Substitutions in a minibinder against a bacterial AsnC family regulator

The surface covered by the binder had two parts: the largely hydrophobic face of a beta sheet, edged with charged residues, and a C-terminal stretch of loop and short helix rich in phenylalanine and methionine. It belonged to a bacterial AsnC family transcriptional regulator, and the binder was a four-helix protein of 91 residues.

Target sequence: MVTSIILLKVKRKKVNEVAEQLADIPGVSEVYSVTGKYDLVVMIRVKTNDDLAELVTGNLVNVDGVKKTDTMLSFKAFSKHDLDSMFSM

Starting binder sequence: SAEDEVEARIQSMSPEQVEKYIKFLRRRVKILEKIFKKLKKKGKASKRLEQAMDVLEVLLEALKTANLRQKKIILRYTKLLILNAISEINQ

Modelled complex:
């Protein structure tokens, strides 16, 4: 599984419309409306890096109102030890 | 996979376990915020680290009004973001 977060700037007054459209895309887990540098935070979980690329280039950029996809945070593979450490006290 | 096992552990959490885990992650984020502020003052905070800290702030705020199902989803991403931020600091 590949986990990613995308930060978007969206046309003013289209934030809700874009968020609803993005939430319907397969592989999008959550979409949050935010303030500050970005308008939307898009949470993605897909099977492969190719699926991630298709989601971004094939679906996300075609949504009317997206001004610029600014940044994609892709998580590196973490070991079981690293992941388990976040449950330990 | 290791990520699938982590997701299963979060999904099996009781409401009490979820609240304890939220408190644990908030403490980790507070530590990261202090480190981030020091790096930013020195001009050594990477763009990726700054973005991770921005999203962490949003997710921790969202946890305040989330229901149990939403909390479990947000916690998975919060955990991954914390690990990502630690990796950026150590680079």
């Amino acid at each position: 599984m590949v986990t990613s977060i995308i930060l978007l700037k969206v046309k003013r007054k289209k934030v809700n419309e874009v968020a609803e459209q993005l939430a319907d895309i397969p592989g999008v887990s959550e979409v949050y409306s935010v303030t500050g540098k970005y308008d939307l935070v898009v949470m993605i979980r897909v099977k492969t890096n190719d699926d991630l690329a298709e989601l971004v280039t094939g679906n996300l950029v075609n949504v009317d109102g997206v001004k610029k996809t600014d940044t994609m945070l892709s998580f590196k593979a973490f070991s079981k030890h690293d992941l388990d450490s976040m449950f330990s006290m | 996979s290791a990520e699938d096992e982590v997701e299963a552990r979060i999904q099996s959490m009781s409401p009490e376990q979820v609240e304890k885990y939220i408190k644990f992650l908030r403490r980790r984020v507070k530590i990261l915020e202090k480190i981030f502020k020091k790096l930013k003052k020195k001009g050594k905070a990477s763009k990726r680290l700054e973005q991770a800290m921005d999203v962490l702030e949003v997710l921790l705020e969202a946890l305040k009004t989330a229901n149990l199902r939403q909390k479990k989803i947000i916690l998975r991403y919060t955990k991954l973001l914390i690990l990502n931020a630690i990796s950026e600091i150590n680079q």

Binder helices 3 and 4 lay across the sheet, while helices 1, 2 and 4 held the target's tail. Each step was compared with the parent sequence, meaning the best design up to that point. All structures and binding effects here were computed, and only experiments could confirm them.

The first step, Q to K at position 51, was predicted to be neutral. In helix 3, glutamine had rested against target T71, and the longer lysine reached target L73 as well. The extra contact brought no evident advantage, so the starting design remained the parent sequence.

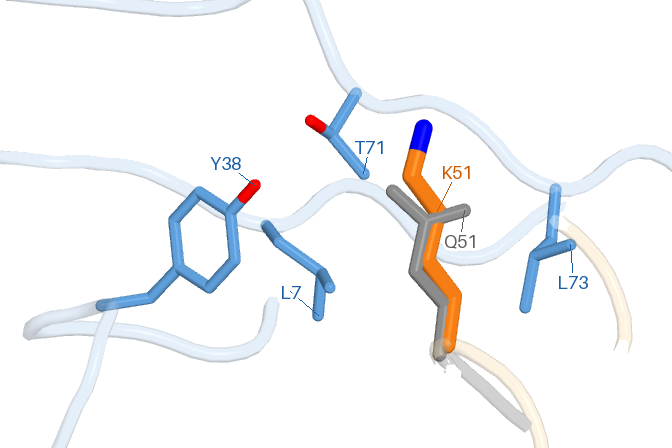
Q (gray) to K (orange) at position 51, with target L7, Y38, T71 and L73 in blue. These views use one predicted model apiece and draw its polar contacts as dashes; the description keeps to bonds found in a majority of the models.

Changing A to M at position 62 was predicted to boost binding. The alanine, also in helix 3, had made no lasting contact, whereas methionine lay against target Y32, V34 and V41. Its flexible, nonpolar chain probably filled unused space over this hydrophobic part of the sheet. The substitution was kept.

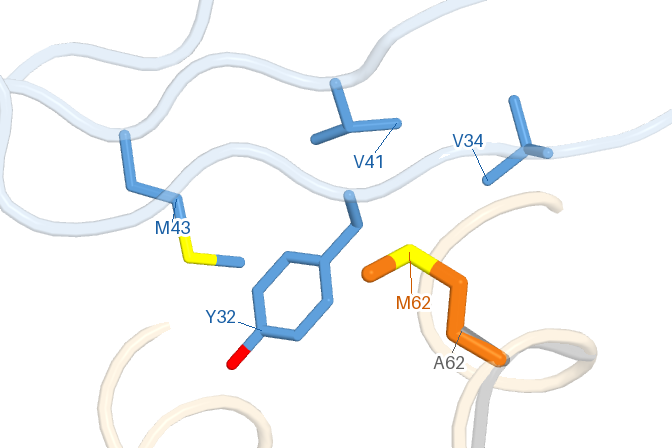
A to M at position 62, with the old binder overlaid on the new pose, near target Y32, V34, V41 and M43.

A variant pairing I to W at position 73 with L to W at position 81 was predicted to bind far more weakly. In helix 4, binder I73 had touched target E30, and binder L81 had touched target L73 and F75. The variant could not be placed reliably on the target and was dropped. Crowding by the large rings was plausible, but neither could be blamed individually.

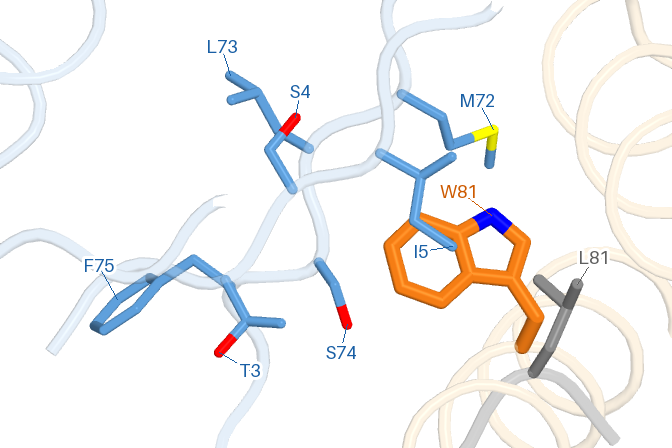
L to W at position 81, with target I5, L73 and F75.

Combining V to W at position 55 with N to V at position 84 was predicted to be strongly deleterious. Binder V55 had sat on target I5, L7 and L73. Tryptophan gave up the last of these and spread onto target I6, Y38, T71 and M72, while position 84 stayed against target F75 and F78. Excess bulk at 55 or lost polarity at 84 may have outweighed the wider contact. Both were discarded.

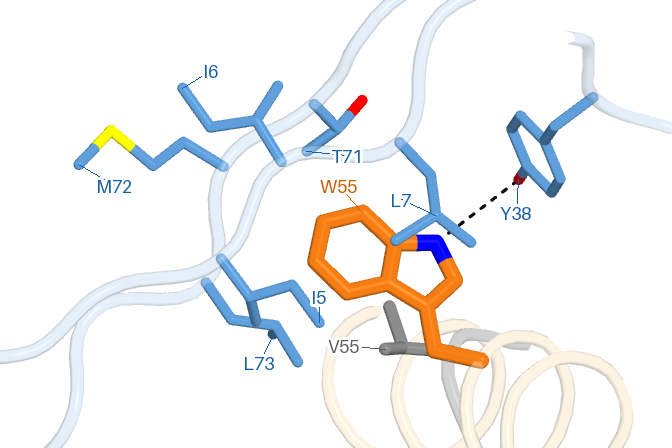
V to W at position 55, with target I5, L7, Y38, T71 and L73.

With Q to W at position 70, the design was predicted to bind worse. This helix 4 position kept its contact with target Y32 and added target E30, which binder Y77 also engaged. These gains did not explain the decline, and glutamine stayed.

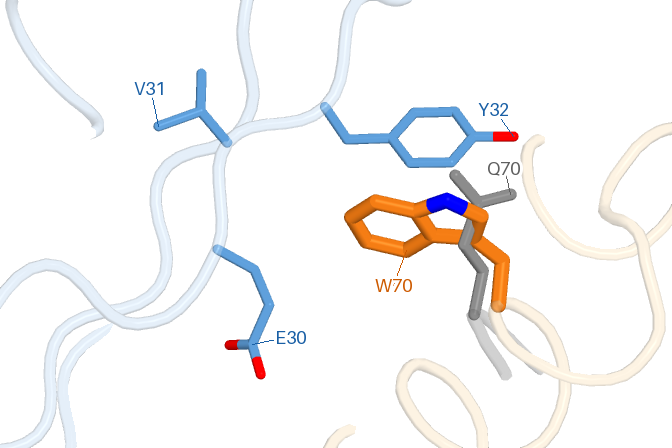
Q to W at position 70, beside target E30, V31 and Y32.

The next step, K to I at position 79, was predicted to leave binding about the same. Isoleucine retained the lysine's packing against target M86 and F87 but lost its contact with target L83, including a backbone hydrogen bond. A new bond from binder R28 to the backbone of target S85 may have compensated. The parent sequence was unchanged.

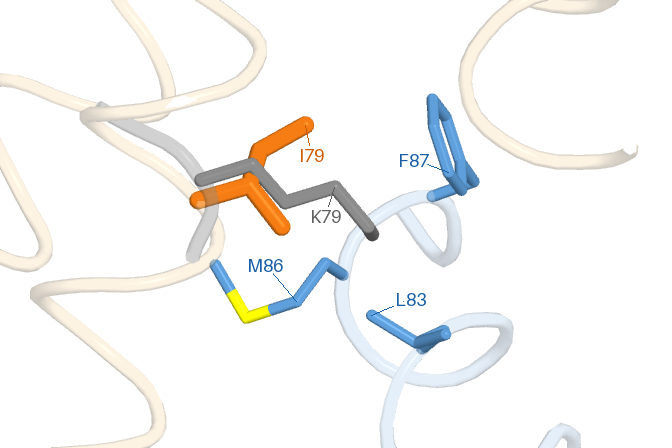
K to I at position 79, with target L83, M86 and F87.

Substituting D to E at position 54 was predicted to be beneficial. In the parent sequence, this helix 3 aspartate had no stable partner, although it had paired with target K37 in the starting design. Glutamate formed that salt bridge, hydrogen bonded to target Y38 and T71, and leaned on target L7 and Y38. One extra methylene apparently brought the carboxylate within reach of the whole polar cluster. E54 was carried forward with M62.

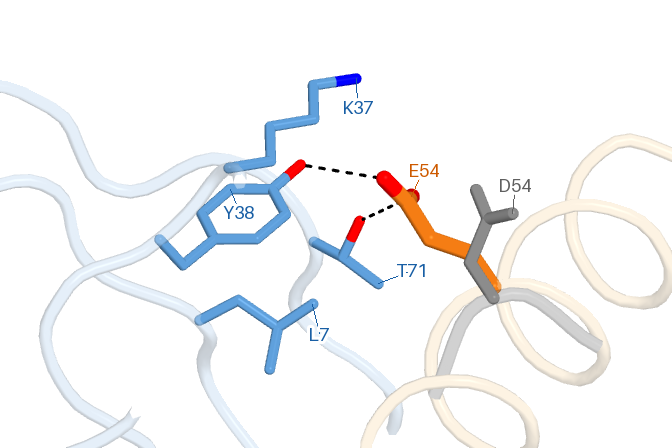
D to E at position 54, among target L7, K37, Y38 and T71.

In helix 2, R to Y at position 28 was predicted to be neutral. Both side chains lay against target M86, suggesting that a ring offered little beyond the arginine's own packing. Arginine was retained.

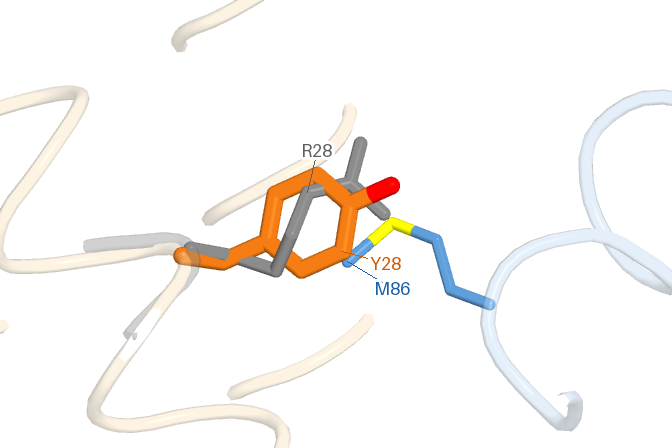
R to Y at position 28, next to target M86.

Near the start of helix 1, A to G at position 2 was predicted to make little difference. The alanine's contact with target K80 disappeared, and glycine only grazed target L83. That methyl group seemed dispensable, but the substitution was not adopted.

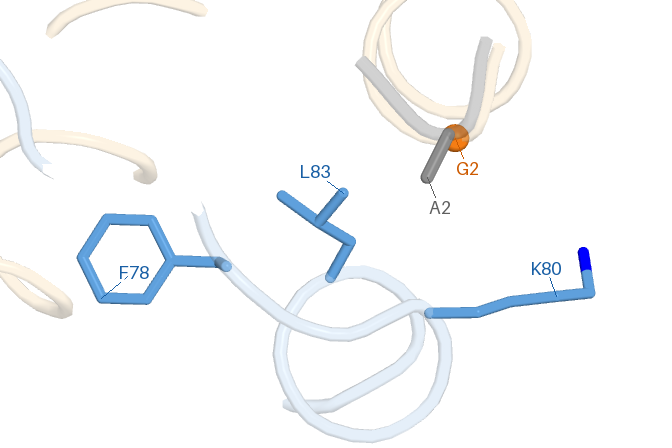
A to G at position 2, with target F78, K80 and L83.

Changing E to W at position 54 was predicted to diminish binding sharply. Tryptophan still covered target L7 and Y38, but the salt bridge to target K37 and the hydrogen bonds to target Y38 and T71 were gone. Binder V58, M62 and Q70 also lost contacts. Packing alone apparently could not replace the polar network, so glutamate stayed.

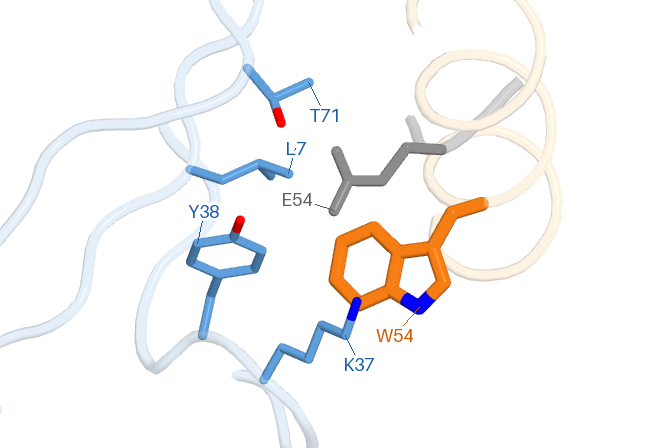
E to W at position 54, among target L7, K37, Y38 and T71.

The variant carrying L to A at position 81 was predicted to bind more tightly. Alanine kept the contact with target F75 and released target L73. Meanwhile, binder V55 gained target L73 and binder L59 gained target I5, although binder Y77 lost its hydrogen bond to target S29. A smaller residue on helix 4 may have let helix 3 settle better onto the sheet. A81 joined the parent sequence.

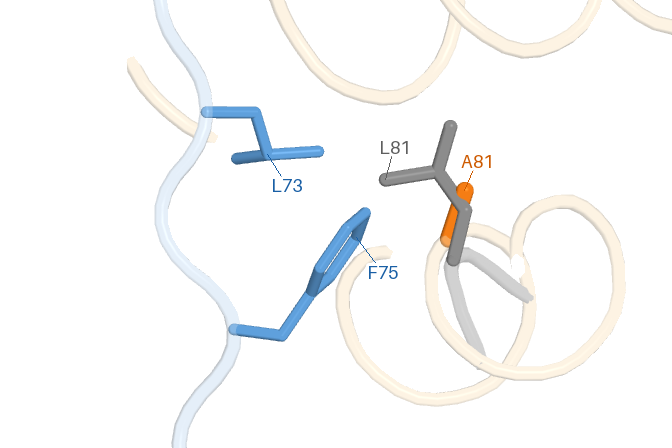
L to A at position 81, facing target L73 and F75.

Together, R to F at position 76 and N to Q at position 84 were predicted to boost binding. Binder R76 had held a positive charge close to target R45. Phenylalanine hardly met that residue, which now formed a salt bridge with binder E3. At position 84, glutamine kept the contact with target F75, added target F78 and hydrogen bonded to the backbone of target K76. Relief of repulsion, longer reach or both could have been responsible, and both substitutions were kept.

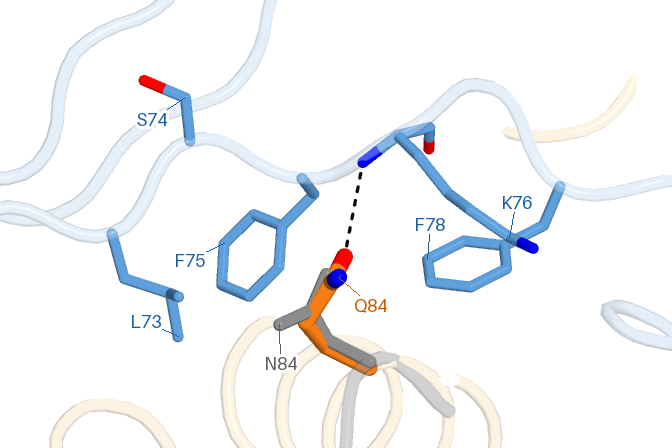
N to Q at position 84, with target F75, K76 and F78.

A neutral effect was predicted for R to K at position 9. In helix 1, either residue rested on target F87, probably through the hydrocarbon stretch that both possess. The parent sequence kept arginine.

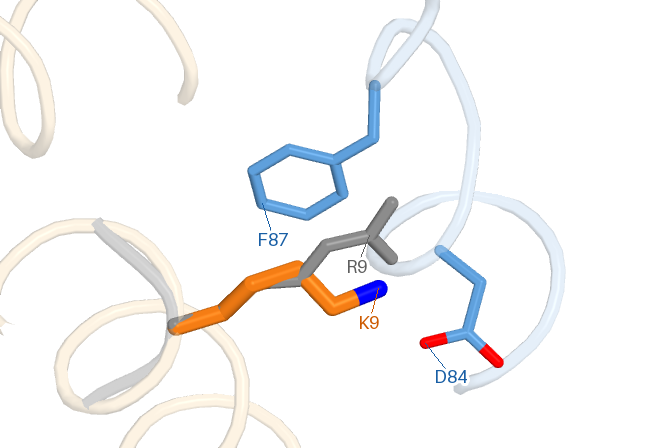
R to K at position 9, near target D84 and F87.

The pair K to W at position 79 and L to Q at position 80 was predicted to leave binding essentially unchanged. Tryptophan kept the backbone hydrogen bond to target L83, lost the one to target S85, and shifted its packing from target F87 to S85 and M86. Glutamine touched only target F75, where leucine had also reached target T3 and F78. Gains and losses may have cancelled, and neither substitution was retained.

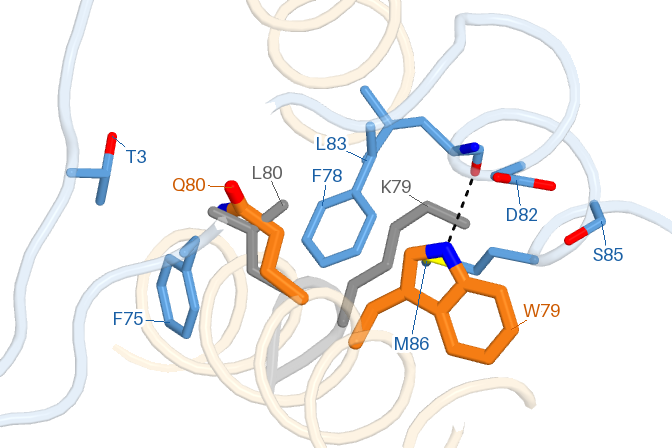
K to W at position 79 and L to Q at position 80, with target T3, F75, F78, L83, S85 and M86.

A design with V to T at position 6 and R to Q at position 48 was predicted to bind about as well as the parent sequence. Threonine held target F87 but lost target L83, and glutamine gave up the arginine's hydrogen bond to the backbone of target S74. A restored salt bridge between binder R9 and target D84 perhaps offset this. The pair was set aside.

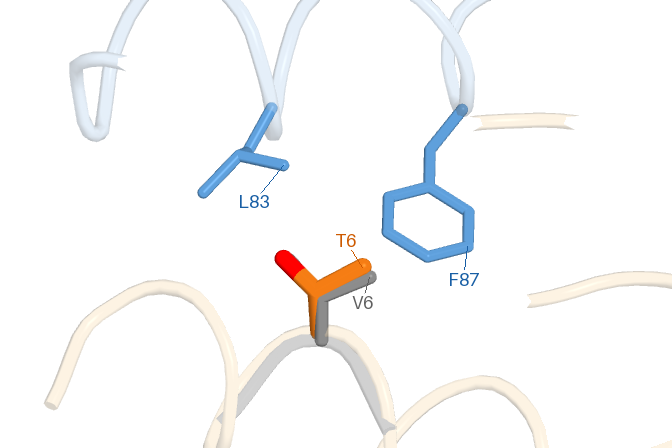
V to T at position 6, beside target L83 and F87.

Exchanging R to K at position 28 was predicted to be neutral. Lysine made only glancing contact with target M86, where arginine had packed. As with tyrosine earlier, the result suggested a tolerant position, and arginine remained.

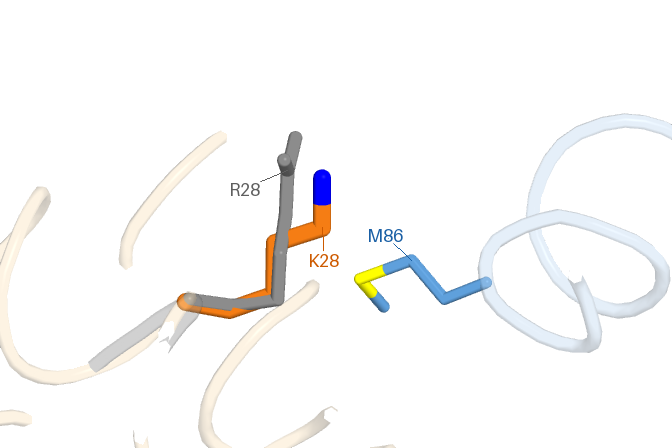
R to K at position 28, with target M86.

Introducing V to M at position 6 along with M to W at position 62 was predicted to diminish binding. Position 6 kept target L83 and F87 as partners, and tryptophan added target M43 to Y32, V34 and V41. However, binder E54 lost target L7 and binder Q70 lost target Y32. The rigid ring may have displaced its neighbours, though its effect was not isolated. Neither substitution was kept.

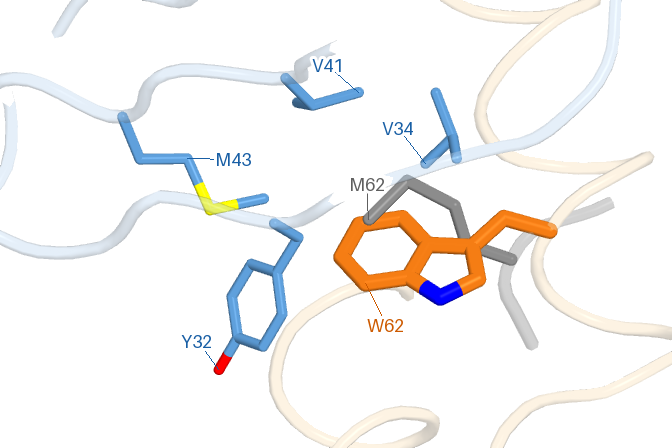
M to W at position 62, over target Y32, V34, V41 and M43.

Little change in binding was predicted for Y to F at position 77. Both rings lay on target T3, M43 and F75, so the hydroxyl seemed to contribute little in this parent sequence. Binder E3 and D4 lost salt bridges to target R45 without evident cost. Tyrosine stayed.

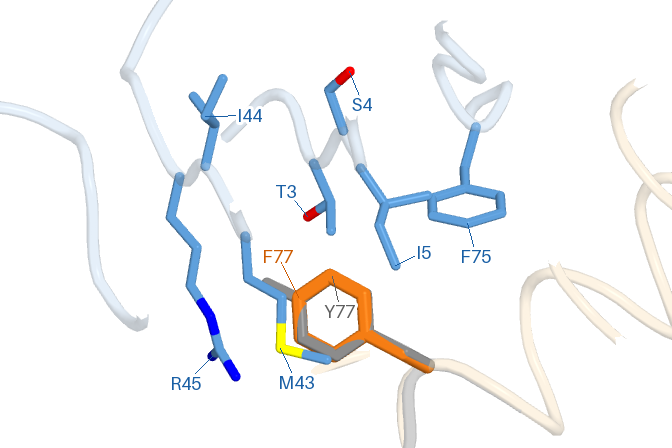
Y to F at position 77, with target T3, M43, R45 and F75.

The substitution A to T at position 2 was predicted to be neutral and was not adopted. Contact moved from target K80 to target L83, and binder E5 lost its salt bridge with target K80. Like glycine, threonine suggested that this helix end was permissive.

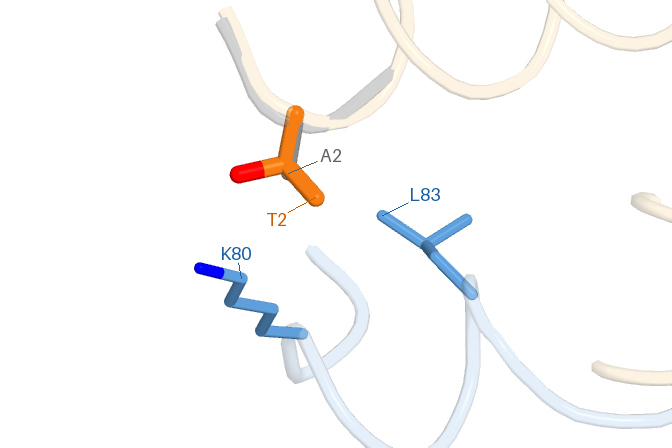
A to T at position 2, near target K80 and L83.

The best design overall was predicted to bind far better than the starting one. It carried D to E at position 54, A to M at position 62, R to F at position 76, L to A at position 81 and N to Q at position 84.

Final binder sequence: SAEDEVEARIQSMSPEQVEKYIKFLRRRVKILEKIFKKLKKKGKASKRLEQAMEVLEVLLEMLKTANLRQKKIILFYTKLAILQAISEINQ

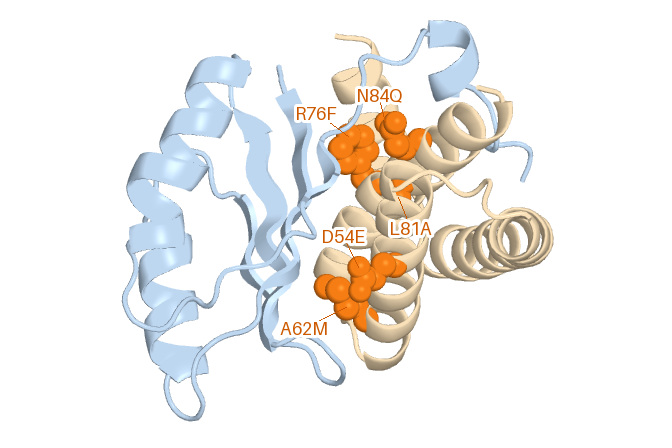
The final complex, with the target pale blue, the binder pale orange and side chains that differ from the start as orange spheres.

Over the target's sheet, the predictions favored side chains of well-matched size: glutamate at binder position 54 to reach target K37, Y38 and T71, methionine at 62 to cover target Y32, V34 and V41, and a small alanine at 81 beside target F75. Binder V55, V58, L59 and L80, with an aromatic ring at 77, supplied the surrounding hydrophobic contact. An uncharged phenylalanine at 76, near target R45, and a glutamine at 84, reaching the backbone of target K76, were favored as a pair.

Around the tail, binder V6, I10, Y21, F24, I82 and L83 enclosed target L83, M86 and F87, while binder positions 2, 9, 28 and 79 tolerated the alternatives tried. The predictions argued against tryptophan on the sheet-facing side, directly at positions 54 and 70 and only within paired substitutions at 55, 62, 73 and 81. They also suggested keeping positive charge away from target R45, and they favored suitable reach and chemistry over simply touching more of the target.